# Mutations in a minibinder against an LRAT domain-containing protein

The target was an LRAT domain-containing protein from Gammaproteobacteria.

Target sequence: MSFLIGPFLKSFIDNVIKDTVIPVKGSVVYCGLFGYAEHSGIYIGDNKIVHLDGSGIIEVVSPQQFIERLSGLNPAMSIYVSCNGSSATGTNTIAKRAKKMVGKSRKYHVILDNCHQFTSGCITGNFDNADNFLWMLKSTAGNKLSTNKWRVWERKYSS

Starting binder: MTDEELLKLAENGDLDKYSIPELKTILKLAYAYLMKLNRKVEFLLSAGVDENTDPEHIRLKKEAYQIIGLIKRIMKVIEKKEKEEQ

Folding the sequences together gives this model.
């Protein structure tokens, strides 16, 4: 259970009425634990995610592999999906950018050249950006992909 | 070097005038300040501020991008100077 600093009532309402969602091609996805260890990527359809791995390789993974790269021992970790209200955001253009990068490598640096920078590059087309923290990526998704909400991916069911 | 001096350096500083040891020292200070900025931004977001309207969030976001840019520039200058010493 997340603790939020701020209005208790707002946090309670958000947690009680949270909905799940199915991503669309080009949706931004992330997983993480309280902002401590965070990882992001692009959903490209067919239950596949493109991400920049810690090894520096841009690769295609399943949702389970995506979580395992971060946690290893916590298979119950949620994956969050970019949304406008109740609907997932994403475009085919973003998915195509991500697919085009598969197999390429980048120097991986926790702050300077990381997964969030790669994910933001897929949104905007500029892979030399400074969106190195998750909150920066979320801001870019808000401004460029009309994202105002992040909902848990319903991996077993249609919503 | 103070946080304000780092920001001024990020805006328009001439990094070529510093030695490699001095640049490494500035780099460490810039990383420390960036982590401080990140903690402040995460606190504000956890408190529910609106990133598009809250003046402190807007200022901290601008500063974070400036410091990331400074860090990247410093690393490029160090690489250049190390090649010139080879």
């Amino acid at each position: 259970m997340s603790f939020l600093i701020g209005p208790f009532l707002k946090s309670f309402i958000d947690n009680v009425i949270k909905d799940t969602v199915i991503p669309v091609k080009g949706s931004v996805v992330y997983c993480g634990l309280f902002g401590y260890a965070e990882h992001s990527g692009i959903y490209i359809g067919d239950n596949k995610i493109v991400h920049l791995d810690g090894s520096g390789i841009i690769e295609v993974v399943s949702p389970q592999q995506f979580i395992e790269r971060l946690s290893g021992l916590n298979p119950a970790m949620s994956i969050y999906v970019s949304c406008n209200g109740s609907s997932a955001t994403g475009t085919n253009t973003i998915a195509k950018r991500a697919k085009k990068m598969v197999g390429k490598s980048r120097k991986y640096h926790v702050i300077l050249d990381n997964c969030h920078q790669f994910t933001s590059g897929c949104i905007t087309g500029n892979f030399d950006n400074a969106d190195n923290f998750l909150w920066m990526l979320k801001s870019t998704a808000g401004n460029k992909l009309s994202t105002n909400k992040w909902r848990v991916w319903e991996r077993k069911y249609s919503s | 070097m103070t946080d304000e001096e780092l920001l001024k350096l990020a805006e328009n500083g001439d990094l070529d005038k510093y030695s490699i040891p001095e640049l490494k020292t500035i780099l460490k200070l810039a990383y420390a300040y960036l982590m401080k900025l990140n903690r402040k931004v995460e606190f504000l977001l956890s408190a529910g501020v609106d990133e598009n309207t809250d003046p402190e969030h807007i200022r901290l976001k601008k500063e974070a991008y400036q410091i990331i840019g400074l860090i990247k520039r410093i690393m490029k200058v160090i690489e250049k100077k190390e090649k010139e010493e080879q």

All structures and binding outcomes described here were computed rather than measured.

## 1. Positions 45 and 68

The first variant changed the binder's L to I at position 45 (helix 2) and I to V at position 68 (helix 3). L45 had rested on target W135, and I68 on target A130 and M136. The mutations lowered predicted affinity, and the starting design remained the incumbent. No reliable pose emerged, leaving the cause unclear.

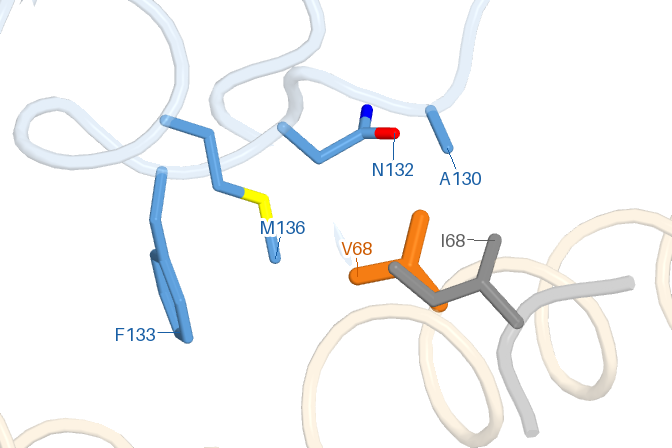
I to V at position 68 near target A130 and M136, with the old side chain gray, the new one orange and target residues blue. Here and below, any dashes link polar atoms that lie close in one sampled model; the discussion ignores those that don't recur across predictions.

## 2. Positions 38, 43, 61 and 65

The mutations were N to Y at position 38, F to R at 43, K to L at 61 and Y to A at 65. N38, K61 and Y65 had hydrogen-bonded to target W135, S139 and D131, respectively; F43 had no steady partner. The predicted verdict was much worse binding. The variant found no dependable placement, perhaps because three hydrogen-bonding side chains were replaced together.

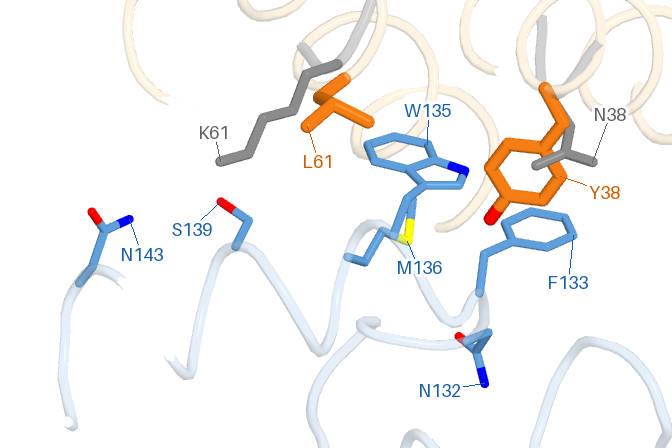
N to Y at position 38 and K to L at 61, overlaid on the earlier pose near target F133, W135 and S139.

## 3. Positions 61 and 75

Helix 3 received K to R at position 61 and M to I at 75. K61 had lain against target W135 while bonding to S139, and M75 had touched target L112. This variant's modelled binding was stronger, and it became the incumbent. R61 preserved both interactions, I75 met target V110 instead, and binder E51 lost its packing against S139. Arginine's flat, charged tip may suit a tryptophan neighbor, although neither mutation was tested alone.

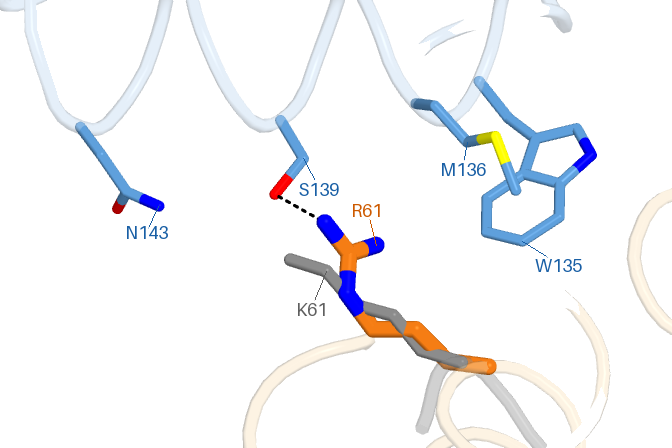
K to R at position 61 beside target W135 and S139.

## 4. Positions 31 and 68

Next came Y to V at position 31 and I to V at 68. Y31, on helix 2, had covered target I111 and L112, while I68 had reached L112, A130 and M136. In short, binding was likely much worse. The pose was uncertain; shrinking both residues may have left this hydrophobic patch poorly covered in that sequence background.

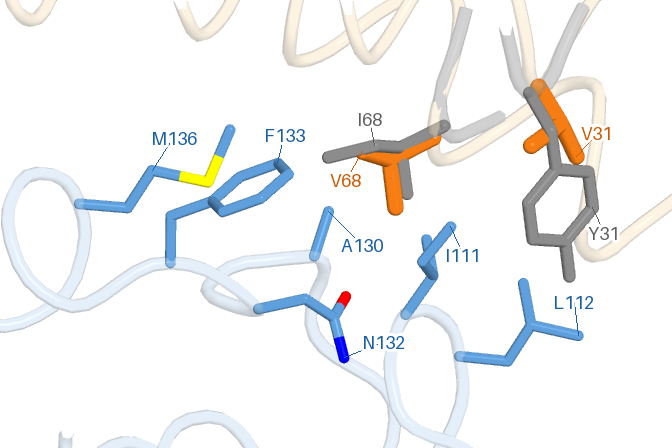
Y to V at position 31 and I to V at 68 near target I111, L112 and A130.

## 5. Positions 38 and 51

This variant combined N to D at position 38 with E to D at 51. N38 had touched target F133 and hydrogen-bonded to W135, and the loop residue E51 had bonded to target S139. The variant was dropped, with far weaker predicted binding. No convincing complex formed in the model. Aspartate resembles asparagine in shape, but its charge may be costly beside aromatic rings; the shorter reach at 51 may also have mattered.

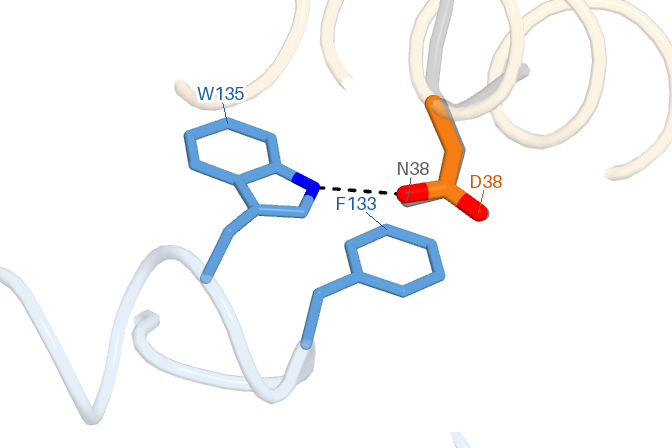
N to D at position 38 beside target F133 and W135.

## 6. Positions 32, 45, 68 and 75

The mutations were A to P at position 32, L to I at 45, I to V at 68 and I to Q at 75. A32 had no regular contact; L45 had touched target W135, I68 target L112, A130 and M136, and I75 target V110. The binder's predicted hold was stronger, and all four were carried forward.

I45 stayed on W135, V68 retained only A130, Q75 grazed L112, and P32 remained without a partner. Binder Y65 moved from A130 to W135, and binder K76 gained a salt bridge to target D128, while both hydrogen bonds to S139 disappeared. A slight reseating may explain the gain. The mutations at 45 and 68 had fared worse in variant 1, so their effect apparently depended on context.

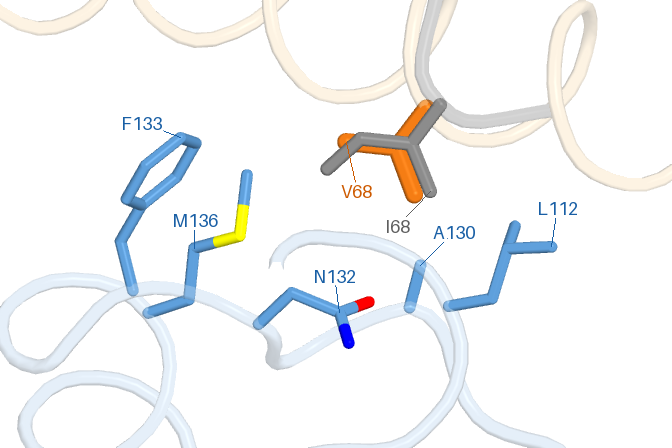
I to V at position 68 near target L112, A130 and M136.

## 7. Positions 35, 38, 41 and 65

The next set was M to R at position 35, N to V at 38, V to S at 41 and Y to L at 65. M35 and N38 had contacted target F133, and N38, V41 and Y65 had surrounded target W135. These mutations sharply lowered predicted affinity and were discarded. The pose was unresolved, plausibly because the two rings lost hydrophobic cover and W135 its hydrogen-bond partner.

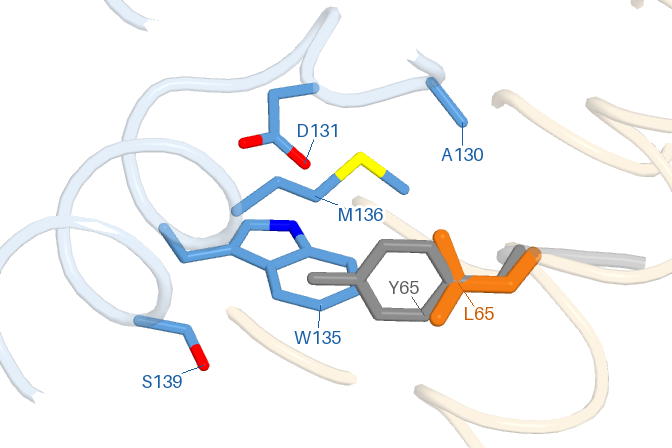
Y to L at position 65, superimposed on the earlier pose near target W135 and M136.

## 8. Positions 31 and 69

Here Y to V at position 31 accompanied G to R at 69. Y31 had packed against target H109 and I111 and hydrogen-bonded to H109; G69 had no steady contact. The computed verdict was improved binding, making this the incumbent. V31 kept only I111, R69 brushed target A130, and binder I71 left target L112.

The contacts did not explain the gain, although replacing glycine may have stiffened helix 3. Valines at both 31 and 68, unfavorable in variant 4, were now accommodated.

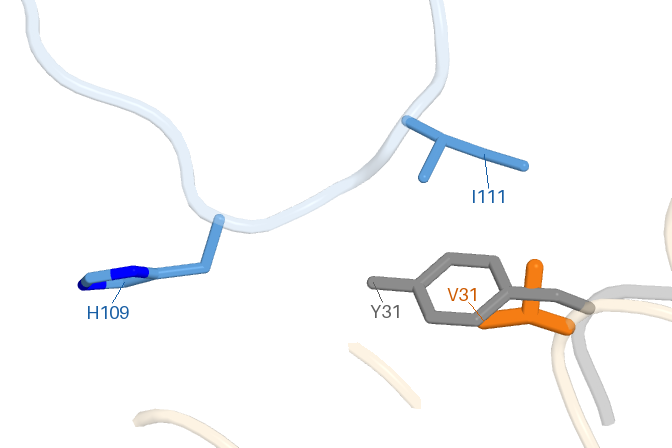
Y to V at position 31 beside target H109 and I111.

## 9. Positions 34, 61, 65 and 72

This variant carried L to I at position 34, R to Q at 61, Y to N at 65 and K to E at 72. L34 had met target F133, R61 and Y65 had flanked target W135, and K72 had hydrogen-bonded to target N132. Its predicted binding was far weaker than the incumbent's. No trustworthy pose was obtained. Smaller side chains may have exposed W135, and E72 may have been repelled by target D128 and D131.

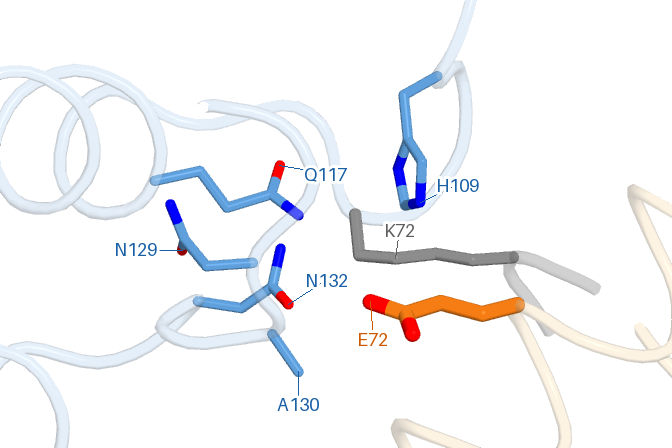
K to E at position 72 near target N129 and N132.

## 10. Positions 34, 42, 61 and 65

The mutations were L to M at position 34, E to F at 42, R to Y at 61 and Y to F at 65. L34 had touched target F133, R61 and Y65 target W135, and E42 had sat near the like-charged target E38. Briefly, much worse binding was expected. The placement was doubtful, suggesting that added hydrophobicity could not substitute for a particular fit.

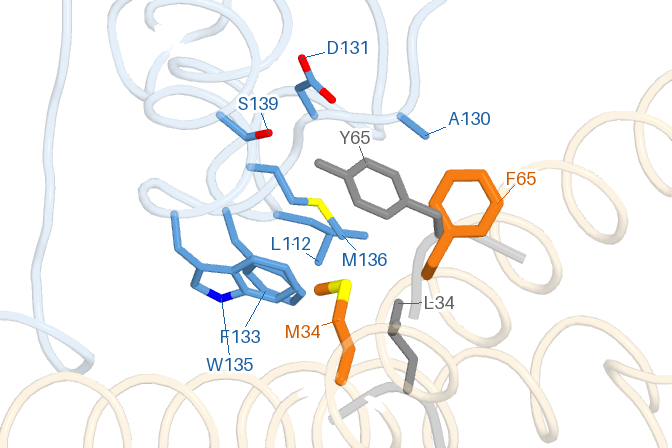
L to M at position 34 and Y to F at 65 near target F133, W135 and M136.

## 11. Positions 45 and 64

I to T at position 45 was paired with A to Y at 64. Both original residues had packed against target W135, from helices 2 and 3 respectively. This variant was rejected, as modelled binding fell steeply. It had no well-defined pose. Tyrosine may have crowded the space occupied by W135, while threonine offered less nonpolar surface.

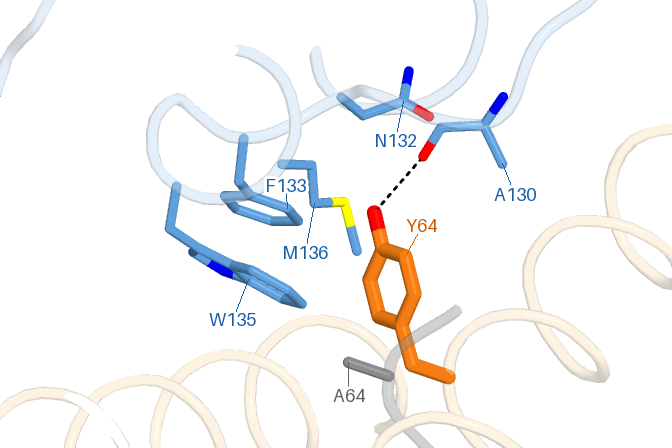
A to Y at position 64 near target F133, W135 and M136.

## 12. Positions 42, 45, 61 and 79

The set comprised E to D at position 42, I to N at 45, R to W at 61 and E to S at 79. E42 had lain near target E38, I45 and R61 against target W135, and E79 at the edge of target H109. The predicted hold was much weaker. The binder adopted another pose: D42 hydrogen-bonded to target S78 and Y80, N45 bonded to Y80, W61 met target F34, and S79 had no partner. These contacts apparently could not replace the enclosure of W135.

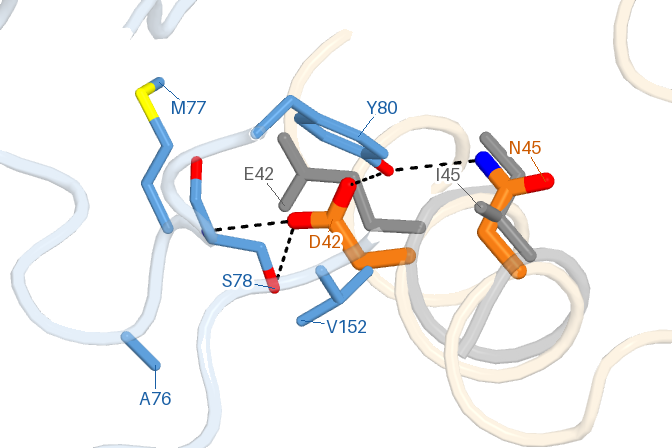
E to D at position 42 and I to N at 45 near target S78 and Y80, with the old binder laid onto the new pose.

## 13. Positions 42, 61, 64 and 72

This variant introduced E to R at position 42, R to M at 61, A to V at 64 and K to E at 72. E42 had neighbored target E38, R61 and A64 had touched target W135, and K72 had bonded to target N132. Together the mutations greatly reduced predicted affinity. The pose was unreliable, and any relief of repulsion at 42 was perhaps outweighed by crowding at 64 or the charge changes at 61 and 72.

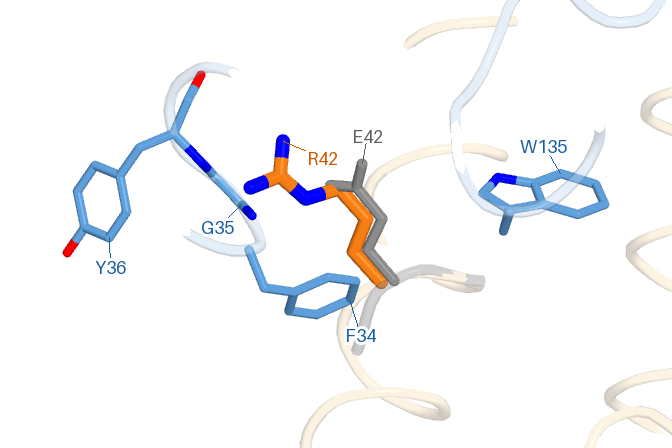
E to R at position 42, overlaid on the earlier pose near target G35, Y36 and W135.

## 14. Positions 3 and 46

D to P at position 3 (helix 1) accompanied S to A at 46 (helix 2). Neither residue had contacted the target consistently. The predicted verdict was essentially steady binding, and the incumbent was retained. P3 made no lasting contact, A46 touched target F34, and binder K72 gained a hydrogen bond to the backbone of target N129. These additions were probably too peripheral to matter.

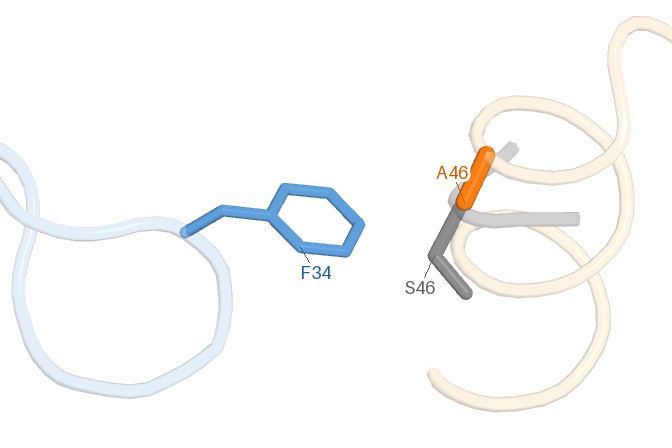
S to A at position 46 beside target F34.

## 15. Positions 41 and 65

The mutations were V to I at position 41 and Y to F at 65. Both residues had packed against target W135, and Y65 also against M136. This variant's computed binding was far weaker than the incumbent's. All those contacts survived, and F65 added target A130, so they did not account for the decline. The extra methylene at 41 or the missing hydroxyl at 65 may have disturbed a close fit.

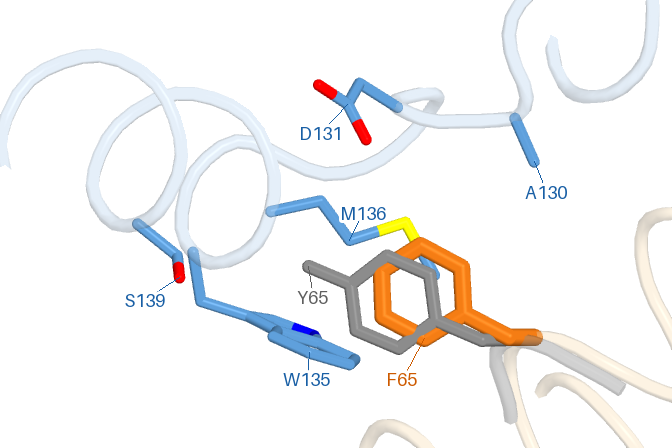
Y to F at position 65 near target A130, W135 and M136.

## What the predictions favored

Variant 8 was the best overall, with a confidently modelled interface and far better predicted binding than the start. It carried V31, P32, I45, R61, V68, R69 and Q75.

Final binder: MTDEELLKLAENGDLDKYSIPELKTILKLAVPYLMKLNRKVEFLISAGVDENTDPEHIRLRKEAYQIVRLIKRIQKVIEKKEKEEQ

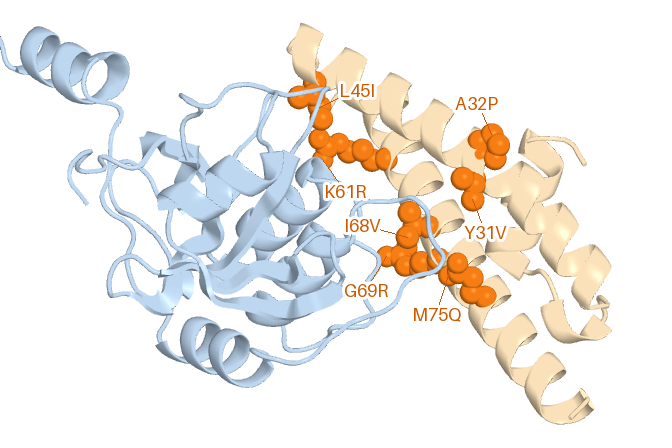
The final complex, with the target pale blue, the binder pale orange and side chains differing from the start as orange spheres.

The predictions favored a close enclosure of target W135: aliphatic V41 and I45, a small A64, a long basic residue at 61, tyrosine at 65 and a neutral hydrogen-bond partner in N38. Beside it, hydrophobic L34 and M35 covered target F133, while V31 and V68 sufficed for target I111 and A130 in the final background. At the polar edge, binder K72, Q75 and K76 met target N132, H109 and D128, respectively.

The predictions disfavored variants that enlarged 64, made 41 or 45 polar, placed an acid at 72, replaced N38 or Y65, or removed the positive charge at 61. Because mutations always came in groups, these preferences remained inferences, and even conservative changes around W135 warranted caution.